# Side-chain changes in a minibinder against a methyltransferase DNA-binding domain

The site posed a mixed chemical problem: a binder had to cover tryptophan and histidine rings while accommodating the acidic and basic side chains around them. The target was a Planctomycetota protein containing a methylated-DNA-[protein]-cysteine S-methyltransferase DNA-binding domain.

Target sequence: MASTRAAEVAEVLWELKRAGKVATYTAIARRAGFSAGANGRAMKACLKTIRRDWPHLQWWRAISDDKTVKAGGEQEGHLKEIGIEPSGDPQDGRASLIVEDEAVMNWEAAEETEAAELG

Starting 90-residue minibinder: SRFLSEERFERLFELFERYVEEYHRRFVRYGYLREEDLRRFSREERRRFFERHAELNPEELLRGGGEVAVMDFAFAFLLLVRRAREAAEQ

All structures and outcomes here were computed, and none was measured experimentally. Each variant mutated the binder and was compared with the baseline, the best design up to that point.

## D to W at position 72, F to L at position 75

In binder helix 5, D72 formed a salt bridge with target K17 and touched H56. F75 lay against target A10, E11, W14, W54, H56 and L57. Predicted binding was sharply reduced, and no reliable complex emerged. Either the lost charge pair or the smaller hydrophobic side chain could have contributed.

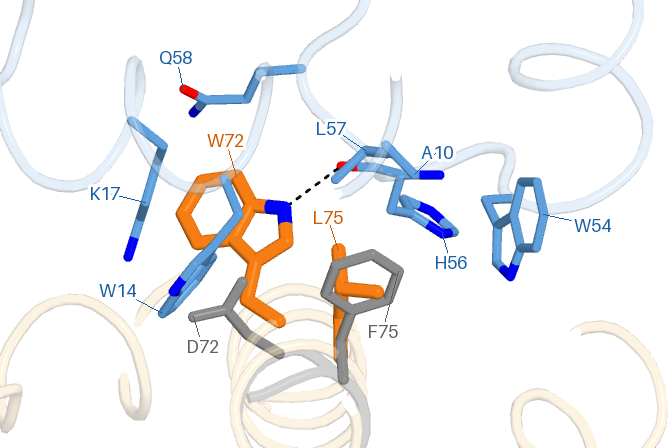
Positions 72 (D to W) and 75 (F to L) near target W14, K17 and H56, with old side chains gray, new ones orange and target residues blue. Each close-up shows one of several predicted models, with close polar atoms joined by dashes; some don't hold up in repeat predictions, and the text doesn't count them.

## Y to T at position 32, D to Q at position 72

Binder loop residue Y32 touched target A7 and E8 and hydrogen-bonded to E11, while D72 paired with K17. This variant had greatly reduced predicted binding. Its placement was too uncertain to separate the mutations' effects.

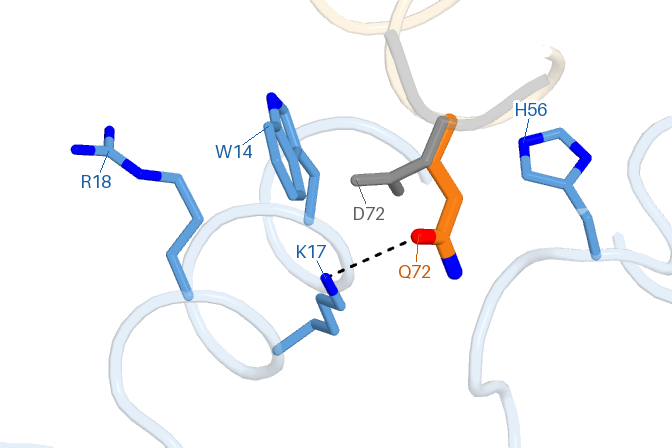
D to Q at position 72, near target W14, K17 and H56.

## Y to F at position 30, M to Q at position 71

Y30, in binder helix 1, touched target A2, D53 and W54 and hydrogen-bonded to T4, R52 and D53. Binder M71 touched target H56. Predicted binding was reduced. F30 met target S3, A7, T49 and W54 without hydrogen bonds, while Q71 gained a backbone hydrogen bond with H56. Neither change could be singled out.

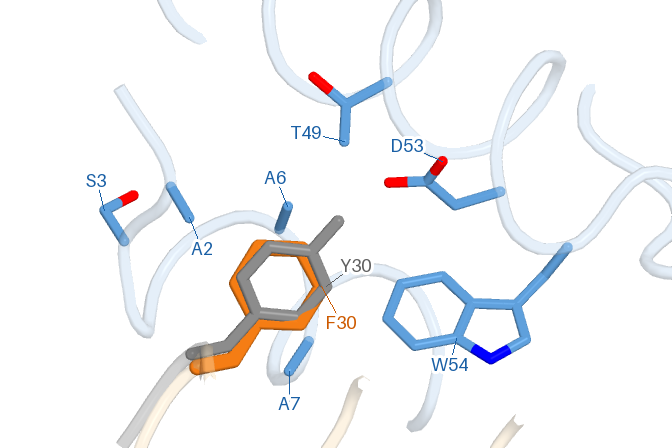
Y to F at position 30, near target A7, T49 and W54.

## D to F at position 72, L to R at position 79

D72 paired with target K17, and binder L79 rested against target E11 and W14. A large reduction in predicted binding followed, with no dependable docking arrangement. Removing an acid and adding a base near K17 may have been unfavorable.

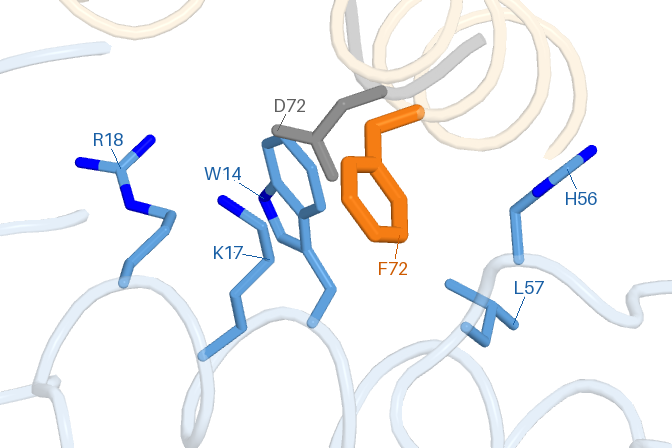
D to F at position 72, near target W14, K17 and H56.

## F to N at position 27, L to I at position 80

Binder F27 covered target A7 and W54, whereas L80 only grazed L118. Predicted binding was strongly reduced. Neither new residue held a stable target contact, and binder Y32 traded its hydrogen bond to target E11 for one to the T4 backbone. Losing the ring beside W54 seemed the likelier cause.

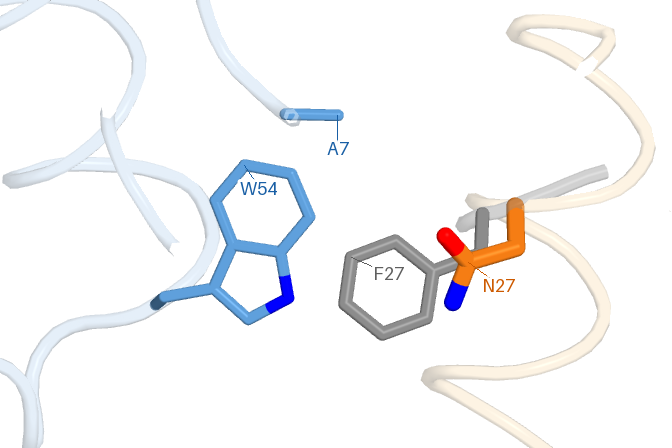
F to N at position 27, near target A7 and W54.

## Y to F at position 32, F to L at position 75

Y32 hydrogen-bonded to target E11, and F75 sat among target W14, W54 and H56. The pair greatly reduced predicted binding, leaving no trustworthy complex. Losing a hydroxyl and a ring together may have weakened both contacts with E11.

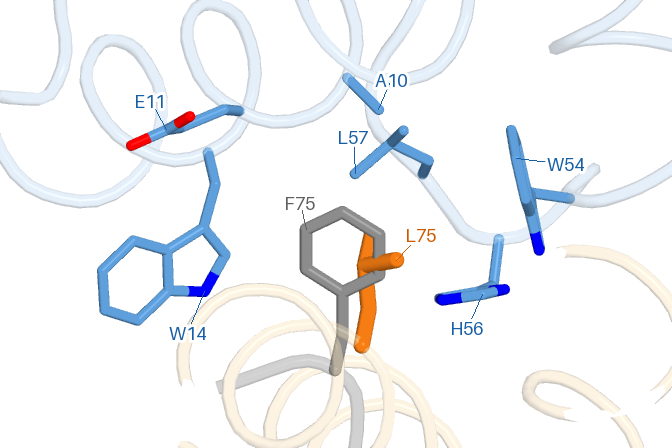
F to L at position 75, near target E11, W14 and W54.

## Y to R at position 30, R to E at position 52

Y30 hydrogen-bonded to target R52 and D53. The binder's own R52, in helix 3, had no lasting target contact. Predicted binding was reduced. R30 formed a salt bridge with target D53 but approached the like-charged target R52, and binder F27 lost target A7. Binder E52 stayed off the interface, so any effect was presumably indirect.

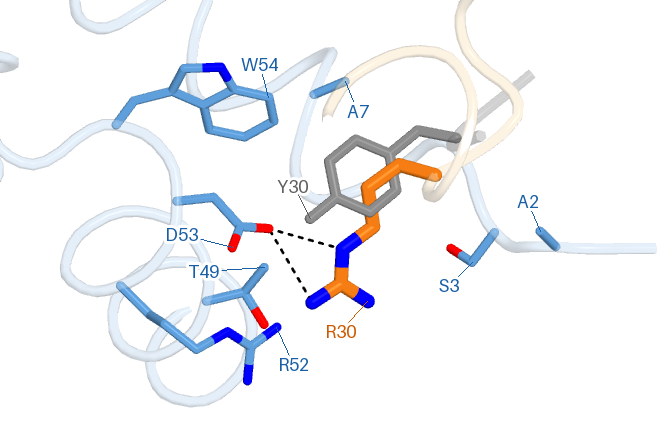
Y to R at position 30, near target R52 and D53.

## R to Y at position 29, F to L at position 75

Binder R29 brushed target M1 and D53, while F75 spanned the aromatic patch. Predicted binding was essentially unchanged. Y29 reached target A2, and L75 retained only W14 and L57. New contacts, including a salt bridge from binder E60 to target K17, may have compensated. Leucine at 75 therefore did not invariably disrupt the complex.

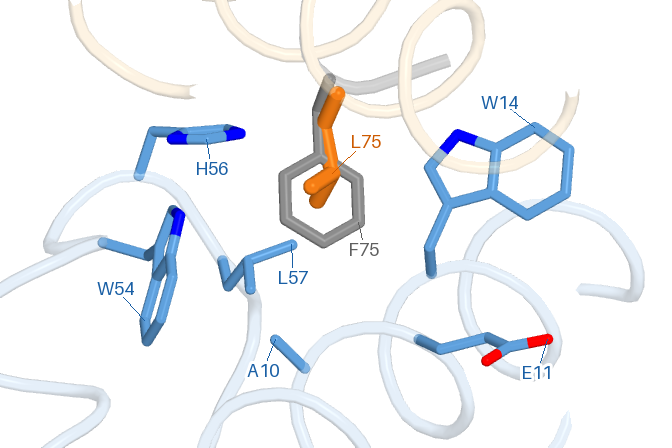
F to L at position 75, near target W14, W54 and L57.

## Y to R at position 30, M to Q at position 71

Y30 bonded to target T4, R52 and D53, and M71 touched H56. These mutations left predicted binding about unchanged. R30 again paired with target D53 close to R52, and Q71 kept H56. Glutamine's tolerance here suggested that F30, or its combination with Q71, explained that earlier reduction.

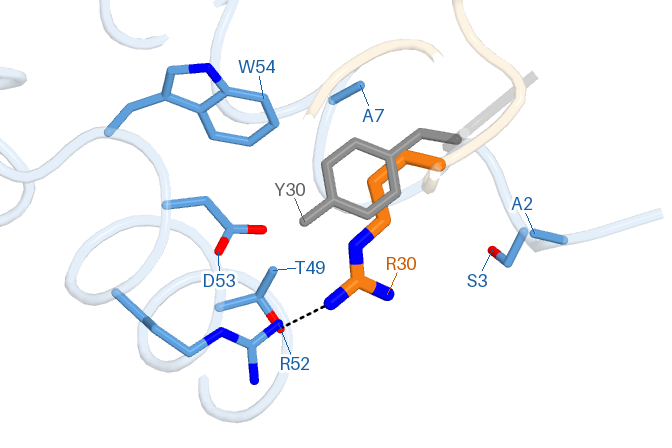
Y to R at position 30, beside target R52, D53 and W54.

## Y to R at position 32

Y32 touched target A7 and E8 and hydrogen-bonded to E11. Predicted binding was effectively unchanged. R32 formed salt bridges with both glutamates, but binder R82 lost its bridge to target E8 and binder F27 left target W54. Gains and losses apparently balanced.

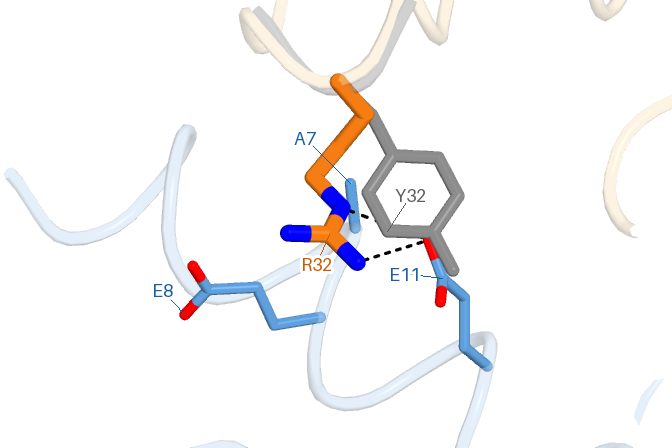
Y to R at position 32, near target A7, E8 and E11.

## Y to R at position 30

Y30 lay between the target's N terminus and its R52–W54 segment. Alone, this mutation left predicted binding roughly unchanged. Attraction to target D53 was possibly offset by repulsion from R52. The result pointed to binder E52, alone or with R30, as the source of that pair's reduction.

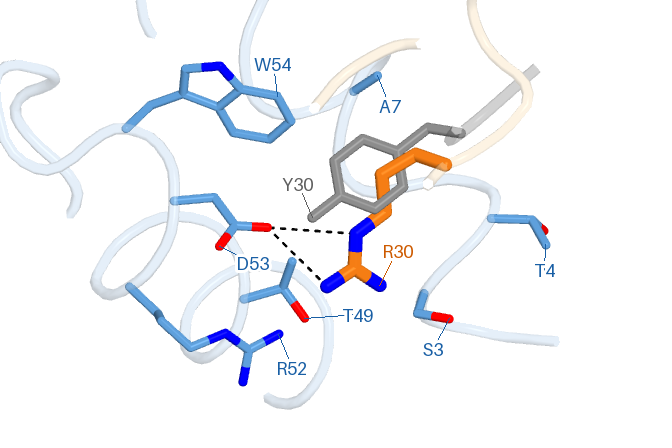
Y to R at position 30, near target T4, R52 and D53.

## Y to F at position 23, L to Q at position 79

Binder Y23 touched target W54 and H56, hydrogen-bonding to the latter, and L79 touched E11 and W14. Predicted binding was markedly reduced. F23 kept both neighbors but lost the hydrogen bond, and Q79 kept only E11. Withdrawing hydrophobic cover from W14 was a plausible, though unisolated, cause.

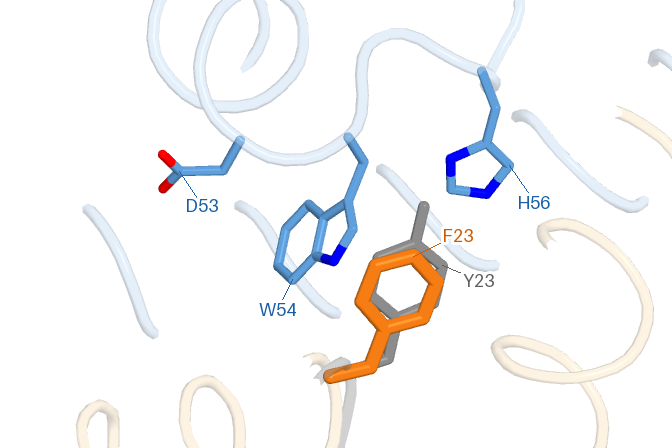
Y to F at position 23, near target W54 and H56.

## Y to I at position 30, F to Q at position 49

Y30 bonded to target T4, R52 and D53, while binder F49, in helix 3, had no persistent target contact. Predicted binding remained much the same. I30 touched only target A2, and Q49 stayed clear. Tyrosine's hydrogen bonds appeared dispensable, although a new bridge from binder E60 to target K17 may have helped.

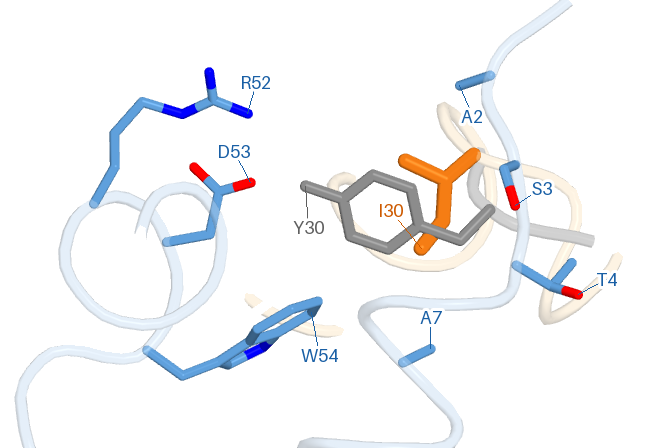
Y to I at position 30, near target A2, D53 and W54.

## Y to D at position 30, A to V at position 76

Y30 reached target D53 and W54, and binder A76 touched target W14. Predicted binding was improved, and this variant became the baseline. D30 contacted target A7, and V76 stayed on W14, perhaps covering it more fully. Binder R29 gained a salt bridge with target D53, binder R26 reached target W54, and D72 exchanged its K17 bridge for a hydrogen bond to W14. Credit could not be divided between the mutations.

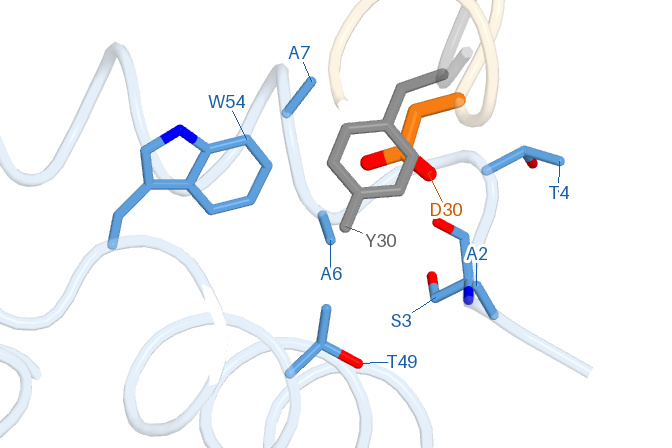
Y to D at position 30, near target T4, A7 and W54.

## Y to Q at position 23, V to E at position 68

Y23 touched target W54 and hydrogen-bonded to H56, which binder V68 only skimmed. The pair improved predicted binding and was carried forward. Q23 kept only W54, while E68 formed a salt bridge with target K17. Restoring an acidic partner for that lysine plausibly helped, and the tyrosine's bond to H56 was not essential here.

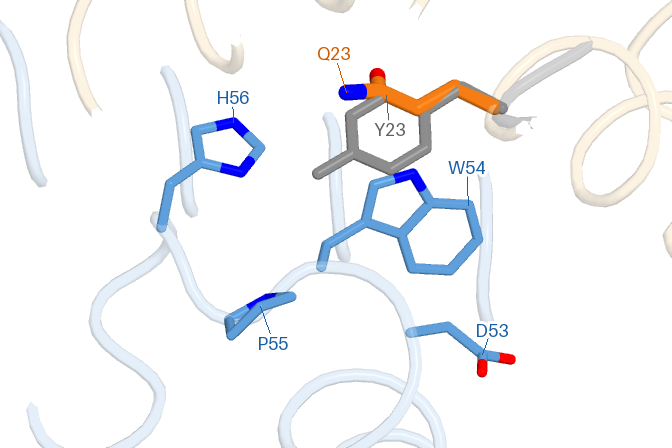
Y to Q at position 23, near target W54 and H56.

## R to F at position 26

Binder R26 lay against target D53 and W54 and hydrogen-bonded to the D53 backbone. Predicted binding was improved, and the mutation was retained. F26 kept both neighbors without the hydrogen bond, suggesting that an aromatic ring suited the W54 surface better than a flexible, charged chain.

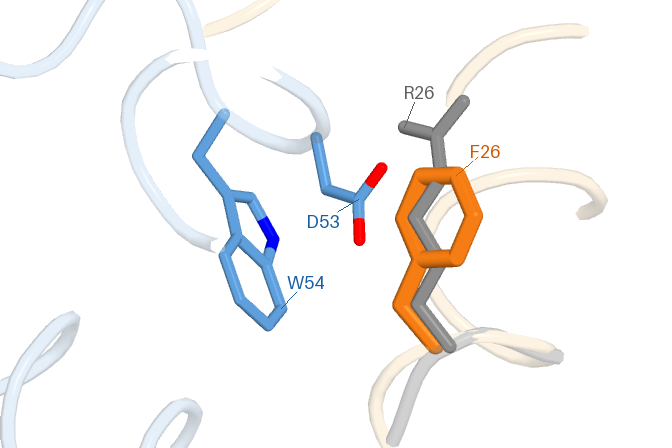
R to F at position 26, near target D53 and W54.

## The resulting design and the target's preferences

The best design combined Q23, F26, D30, E68 and V76. Its interface was confidently modelled, and predicted binding was greatly improved over the start.

Final sequence: SRFLSEERFERLFELFERYVEEQHRFFVRDGYLREEDLRRFSREERRRFFERHAELNPEELLRGGGEEAVMDFAFVFLLLVRRAREAAEQ

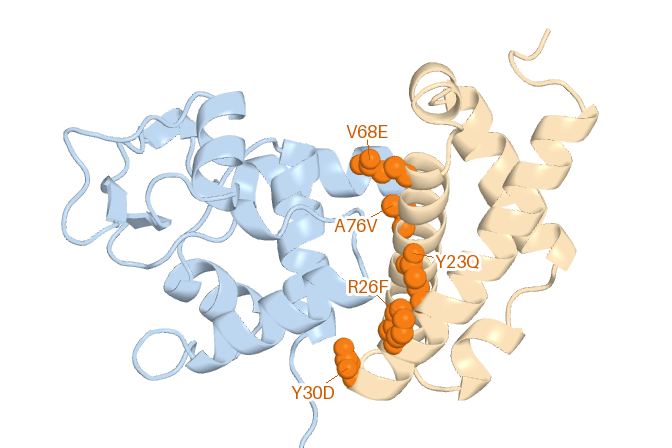
The final complex, with the target pale blue, the binder pale orange and side chains differing from the start as orange spheres.

The predictions favored hydrophobic cover for both target tryptophans: binder F26 and F27 against W54, V76 and L79 against W14, and F75 spanning both. Around this core, they favored an acid at binder 68 for target K17, D72 bonding to W14, R29 beside target D53, and tyrosine or arginine at 32 for target E11. Binder positions 23, 30 and 71 accepted polar replacements in some combinations.

Changes to avoid were polar residues at binder 27 or 79, replacement of D72, and threonine or phenylalanine at 32. Each accompanied a large predicted loss, though always alongside another mutation. Leucine at 75 was risky, being tolerated only when paired with Y29.